# Shaping a minibinder against LptC

A tyrosine in a loop marks this site on LptC, the periplasmic protein of the LPS export ABC transporter, here from Bacteroidota. Nearby strands mix small, nonpolar and charged side chains.

Target sequence: MKIKIILTMLSFAVLIACNTKDNRSFVPGIYINNTSGNYSIADDTLNIQASVGNRFTIERKTGFNLIRNGKKEKREHETESWNAILDEKIGVLTETKRGKSLIFYPDSNMLMIGKRVYKKLN

Starting minibinder: NEEIEELLEEIQFMIDEAEDLLEEAKSSSSADSKKKAKRLKFILELLKSMRKELRKNPSEEVVEAAEEVLDDAELFVQ

Backbone model:
Amino acid sequence: MKIKIILTMLSFAVLIACNTKDNRSFVPGIYINNTSGNYSIADDTLNIQASVGNRFTIERKTGFNLIRNGKKEKREHETESWNAILDEKIGVLTETKRGKSLIFYPDSNMLMIGKRVYKKLN
Amino acid sequence: NEEIEELLEEIQFMIDEAEDLLEEAKSSSSADSKKKAKRLKFILELLKSMRKELRKNPSEEVVEAAEEVLDDAELFVQ
């Protein structure tokens, strides 16, 4: 096993974050996640809009079916509104109520919350 | 073993978050809050069941099931 190659790759990965340029202009937009799991089927939409300074608003609309005992239950809908603050340098939007981080990947046209990938529309 | 302890910590964190959200939902009498509370109770049941299974029998199959429960639950605890 070539430990020198592994250490070099790890060091290079750390430096990639410093080269992200214009995160602020990418952030506004509509982002969609569609997932099917053993316990739910969900369509989750984030509408992100700029406010004053580095502040943003996020309207979350989730349509989902719970799966209980192998049976898909009735479709439900939920809307939430979040306020968030952008760190432009690292491309992270931090939601102010619960501290959730939205991490933006402009080169891949997406954002992530935890392990969930949201693809940007248009 | 280290993987199991990390997974149990993740489950516990999500249980705590879901319980906070459940208490918030119970503080309102609206129909939407009642639906949310019922949904959070279901999510909590799944999380607590997986915590129990992981503590008793941390097989590869149980670990995978716990990770799937965490992935589904995250949607509702965000």

Every structure and binding effect described here is predicted by computation, not measured.

The binder has three helices. Helix 1 faces the target's Lys97 and Arg98, while helices 2 and 3 meet its Tyr39, Phe64 and Leu66. Each round makes a substitution in the parent sequence, meaning the best design so far, and is judged against it.

## Round 1

Q: What does E17H do in helix 1?

A: It is predicted to be tolerated, and the parent sequence stays. Binder Glu17 forms a salt bridge with target Arg98, whereas histidine hydrogen-bonds to that arginine and packs against it. The new contacts may make up for the lost charge pair.

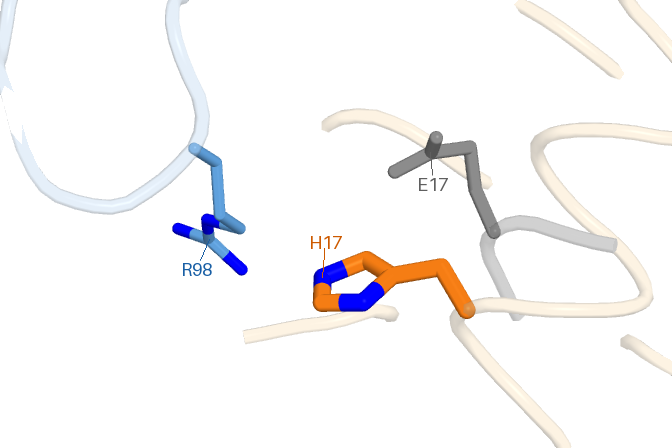
E17H beside target Arg98, with the old side chain gray, the new one orange and target residues blue. The close-ups each come from a single predicted structure, whose polar contacts are dashed; the text goes by what most predictions agree on, which may be fewer bonds.

## Round 2

Q: How does L75D fare in helix 3?

A: It ranks lower and is dropped. Binder Leu75 rests against target Ala42, Asp44, Thr62 and Arg116, with a backbone hydrogen bond to Arg60. Aspartate keeps no stable contact, and the binder sits differently. A carboxylate is probably costly to bury here, especially near the target's Asp44.

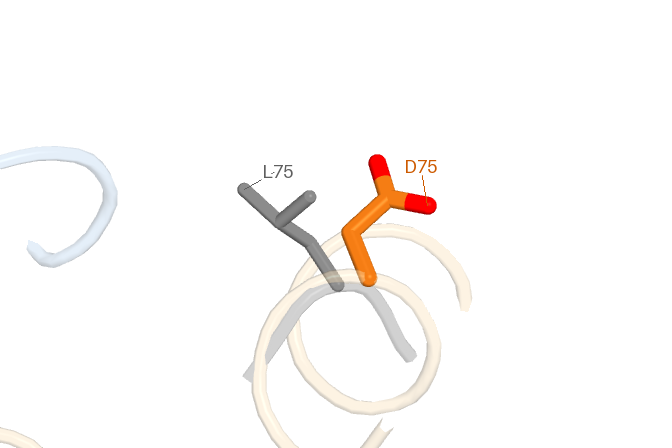
L75D, with the old binder overlaid on the new pose and no target residue near enough to draw.

## Round 3

Q: What follows from F42W in helix 2?

A: The modelled interface improves. Binder Phe42 lies against target Arg68; tryptophan keeps that contact and also reaches Tyr39 and Leu66. Its larger ring system plausibly covers more nonpolar surface. F42W enters the parent sequence.

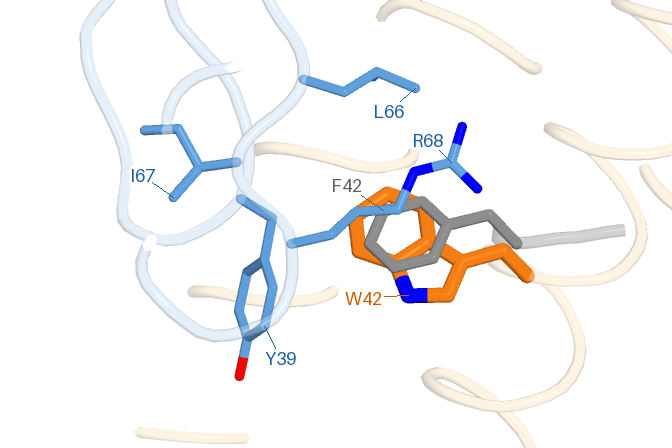
F42W with target Tyr39, Leu66, Ile67 and Arg68.

## Round 4

Q: What about Q78E, at the binder's C-terminus?

A: The ranking is essentially unchanged, so Gln78 stays. Glutamine leans on target Arg60 and hydrogen-bonds to Tyr118. Glutamate trades these for a backbone hydrogen bond to target Lys100, suggesting that the chain end has several comparable arrangements.

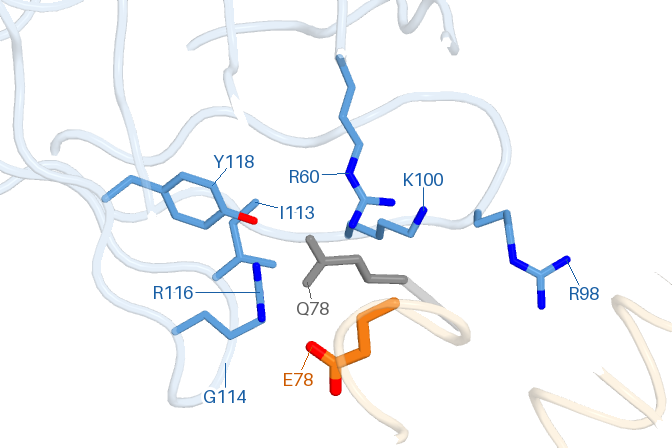
Q78E among target residues including Arg60, Lys100 and Tyr118.

## Round 5

Q: How does helix 1 respond to E24M?

A: The variant is expected to be a weaker binder and is set aside. Binder Glu24 pairs with target Lys97, while uncharged methionine finds no lasting partner. Losing that salt bridge is the likely cost, though binder Asp72 also gives up some contacts.

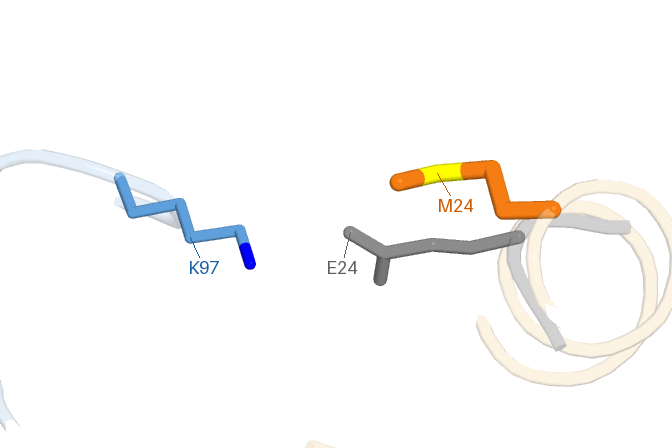
E24M near target Lys97.

## Round 6

Q: What happens with L75W?

A: The modelled interface deteriorates sharply, and Leu75 stays. Tryptophan touches the same target residues, Ala42, Asp44, Thr62 and Arg116, but the backbone hydrogen bond to Arg60 disappears. Binder Leu21 and Glu24 also lose their partners, so the bulky ring may push the whole binder out of position.

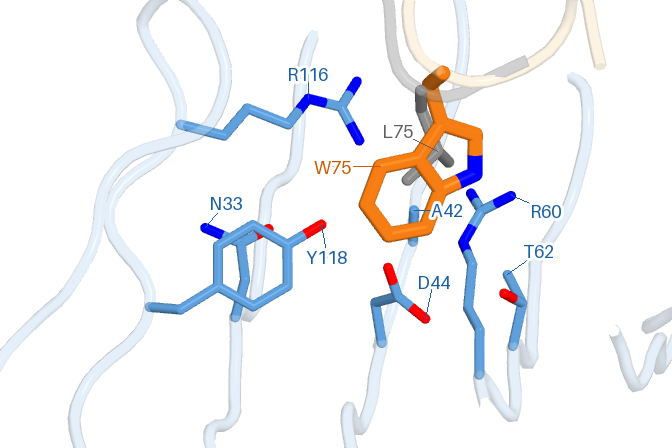
L75W among target residues including Ala42, Asp44, Arg60, Thr62 and Arg116.

## Round 7

Q: What is the effect of R39S in the binder's helix 2?

A: It is predicted to be highly damaging and is not kept. Binder Arg39 lies across target Phe64 and Leu66 and forms salt bridges with Glu76 and Glu78. Serine only grazes this surface. Arginine probably suits it by offering both a long stem for packing and a charged tip.

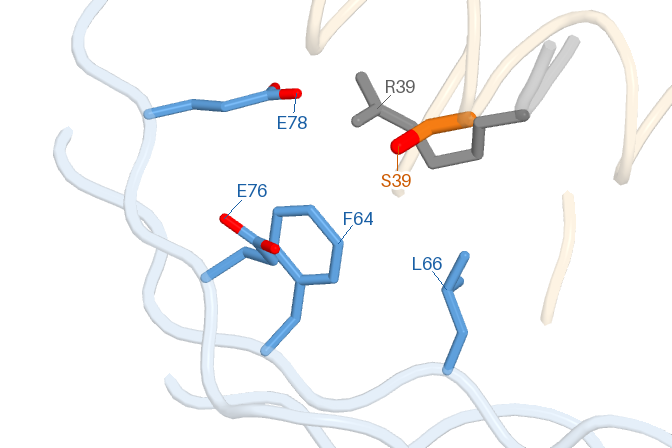
R39S with target Phe64, Leu66, Glu76 and Glu78.

## Round 8

Q: Where does F13H, in helix 1, leave the design?

A: It ranks about level, and Phe13 remains. Both rings merely brush target Lys100, so this binder position appears to lie at the margin of the interface.

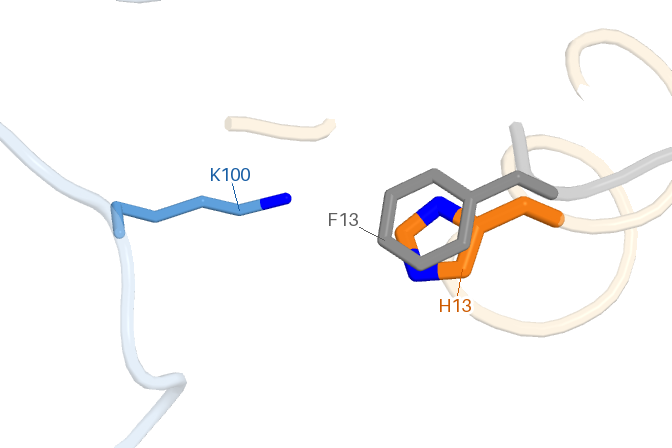
F13H near target Lys100.

## Round 9

Q: How does W42V compare with the parent sequence?

A: It is expected to be a much weaker binder, so Trp42 is retained. Valine still meets target Arg68 but no longer reaches Tyr39 or Leu66. Together with the phenylalanine result, this suggests that the position rewards a broad aromatic surface.

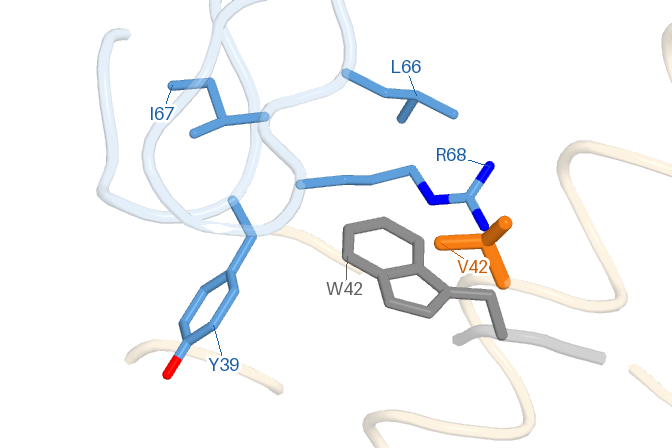
W42V with target Tyr39, Leu66, Ile67 and Arg68.

## Round 10

Q: What comes of F76H in helix 3?

A: The substitution is predicted to be tolerated but is not adopted. Binder Phe76 nestles against target Ser40, Phe64 and Leu66. Histidine keeps Phe64, loses Leu66 and hydrogen-bonds to Ser40, perhaps offsetting reduced packing with a polar contact.

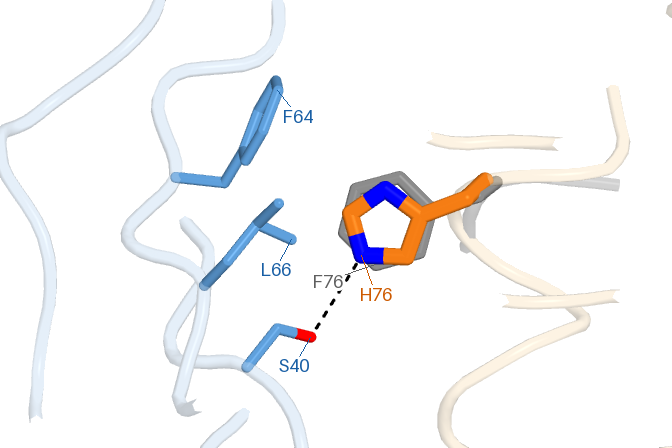
F76H with target Ser40, Phe64 and Leu66.

## Round 11

Q: What does D72E do in helix 3?

A: The modelled interface holds steady, and the parent sequence is unchanged. Binder Asp72 sits against target Gly37 and Tyr39, hydrogen-bonding to the backbone of Asn38, Tyr39 and Ser40 and to the Ser40 side chain. Glutamate reproduces all of this, so the extra length seems easily accommodated.

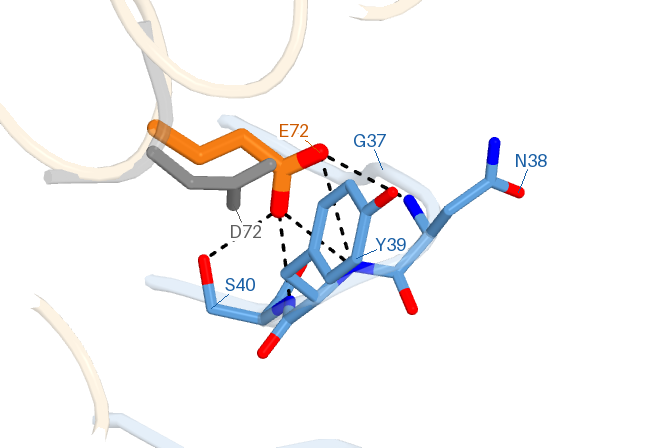
D72E with target Gly37, Asn38, Tyr39 and Ser40.

## Round 12

Q: How does L75D fare now that the parent sequence carries Trp42?

A: It ranks far lower and is discarded. Leucine fits against target Ala42, Asp44, Thr62 and Arg116, but with aspartate the binder cannot be placed reliably, so its contacts cannot be interpreted. The result again suggests that this spot disfavors a negative charge.

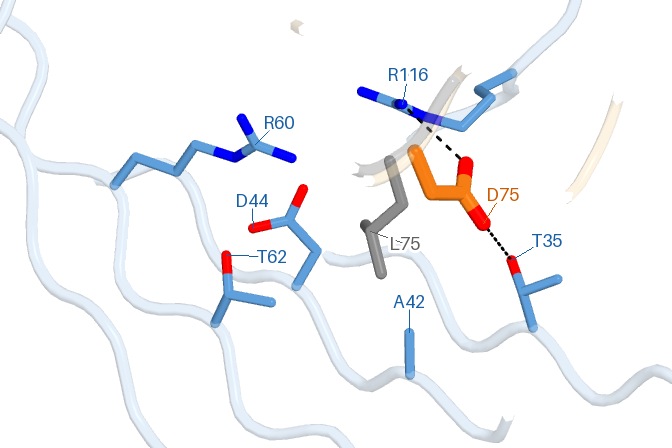
L75D with target residues including Ala42, Asp44, Thr62 and Arg116.

## Round 13

Q: And L75A at the same position?

A: This is predicted to be severely damaging, and Leu75 stays. Alanine preserves the backbone hydrogen bond to target Arg60 but loses leucine's side-chain packing. A lone methyl group is probably too small to fill the space.

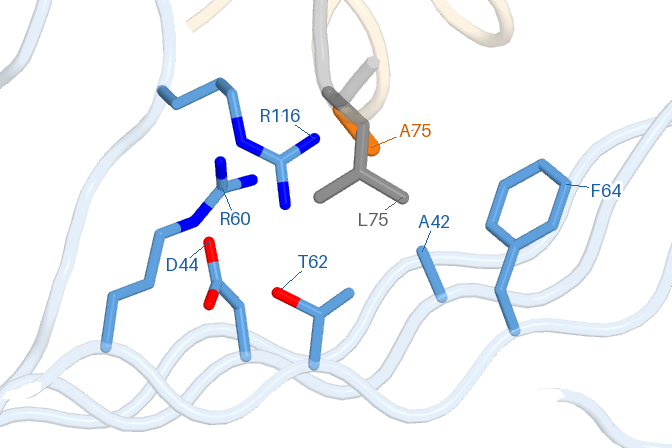
L75A with target residues including Ala42, Asp44, Arg60, Thr62 and Arg116.

## Round 14

Q: What follows from E24G?

A: The modelled interface deteriorates, so Glu24 is kept. Glycine, like methionine, loses the salt bridge to target Lys97 and makes no consistent contact. It may also loosen the helix, but the missing charge is the explanation that fits both variants.

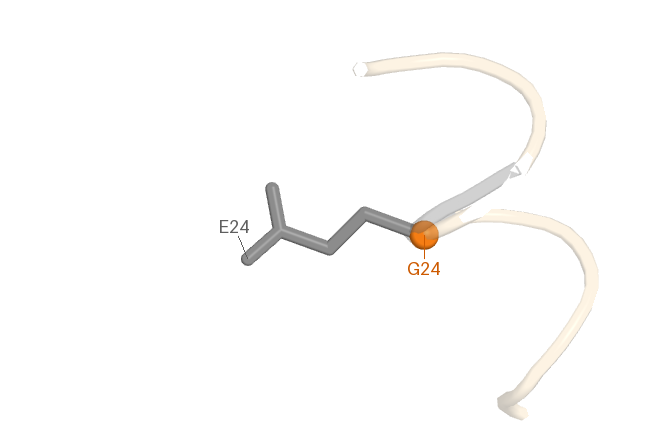
E24G, with the old binder overlaid on the new pose and no target residue near enough to draw.

## Round 15

Q: How does L21Y fare in helix 1?

A: It ranks lower and is not carried forward. Binder Leu21 rests on target Arg98; tyrosine does too, adding hydrogen bonds to Arg98 and Glu80. Meanwhile, binder Asp72 loses contacts with the target's Gly37, Asn38 and Tyr39. The larger ring may shift the binder, gaining locally at a cost elsewhere.

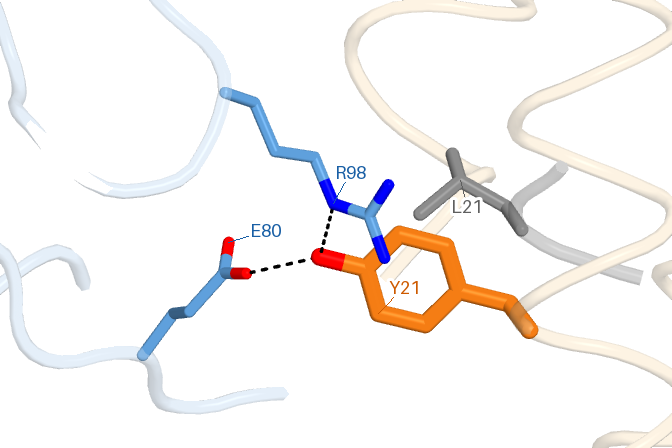
L21Y with target Glu80 and Arg98.

## Round 16

Q: What is the effect of L75V?

A: It is predicted to be advantageous and joins F42W in the parent sequence. Valine keeps the packing on target Ala42, Asp44 and Arg116 and the backbone hydrogen bond to Arg60, but loses Thr62. These contacts alone do not explain the gain. Given the aspartate, tryptophan and alanine results, a compact, branched, nonpolar side chain may simply fit best.

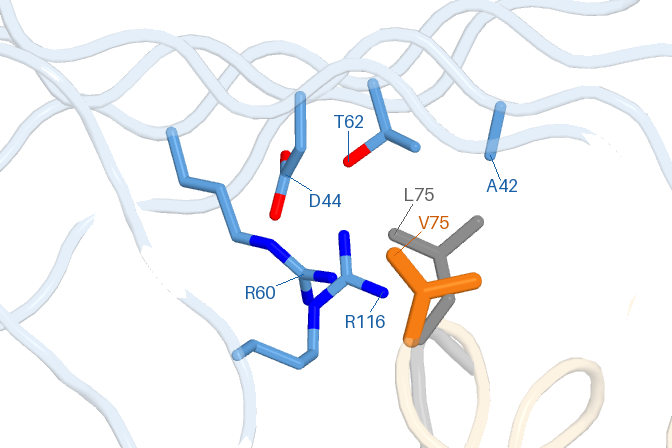
L75V with target Ala42, Asp44, Arg60, Thr62 and Arg116.

## Round 17

Q: What happens with D72N?

A: The prediction is neutral, and Asp72 stays. Like aspartate, asparagine lies against target Gly37 and Tyr39 and hydrogen-bonds to the backbone of Asn38 and Tyr39; it adds a bond to the Ser40 backbone. A negative charge seems unnecessary here.

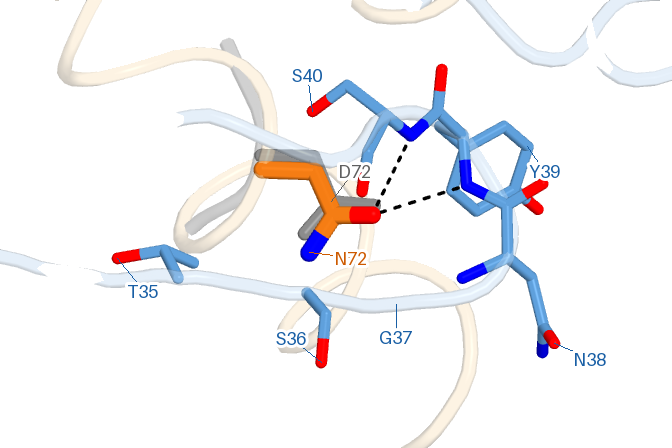
D72N with target residues including Gly37, Asn38, Tyr39 and Ser40.

## Round 18

Q: What comes of D72F?

A: The variant is expected to be a stronger binder and becomes the parent sequence. Phenylalanine gives up aspartate's hydrogen bonds and packs against target Tyr39, Ser40 and Leu66. Binder Glu68 now bonds to the target's Asn38 backbone, while Val75 loses touch with Asp44. Since polar residues at position 72 rank alike, the gain plausibly comes from covering nonpolar surface.

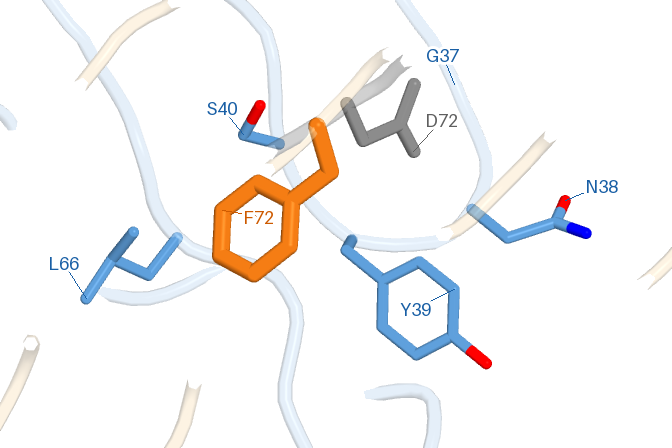
D72F with target Gly37, Asn38, Tyr39, Ser40 and Leu66.

## What the target wants

The best design carries F42W, L75V and D72F. It ranks far higher than the starting design, and its interface is predicted with confidence.

Final sequence: NEEIEELLEEIQFMIDEAEDLLEEAKSSSSADSKKKAKRLKWILELLKSMRKELRKNPSEEVVEAAEEVLDFAEVFVQ

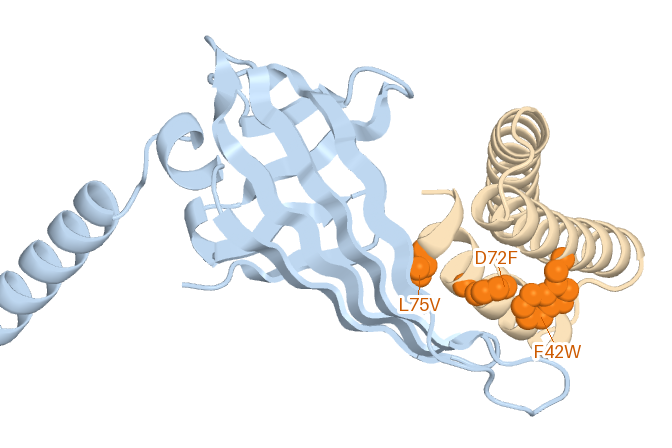
The final complex, with the target pale blue, the binder pale orange and side chains that differ from the start as orange spheres.

The predictions favor aromatic cover over the target's Tyr39 and Leu66, from tryptophan at binder position 42 and phenylalanine at 72. Binder Leu46 and Val69 also rest on Tyr39, though neither was varied. Binder Phe76 covers target Phe64 and Leu66, and histidine is tolerated there.

Around this core, the predictions favor a long, positive arginine at binder position 39, reaching across target Phe64 to Glu78, and a glutamate at 24 facing target Lys97. Binder position 75 does best with a medium-sized nonpolar residue, valine ahead of leucine, although its backbone bond to target Arg60 is its only clear contact in the final model. Binder positions 13, 17 and 78 accept the substitutions tried.

The changes to avoid, according to these predictions, are small side chains at binder positions 39 and 42, loss of the charge at 24, tyrosine at 21, and an acidic, tiny or bulky residue at 75.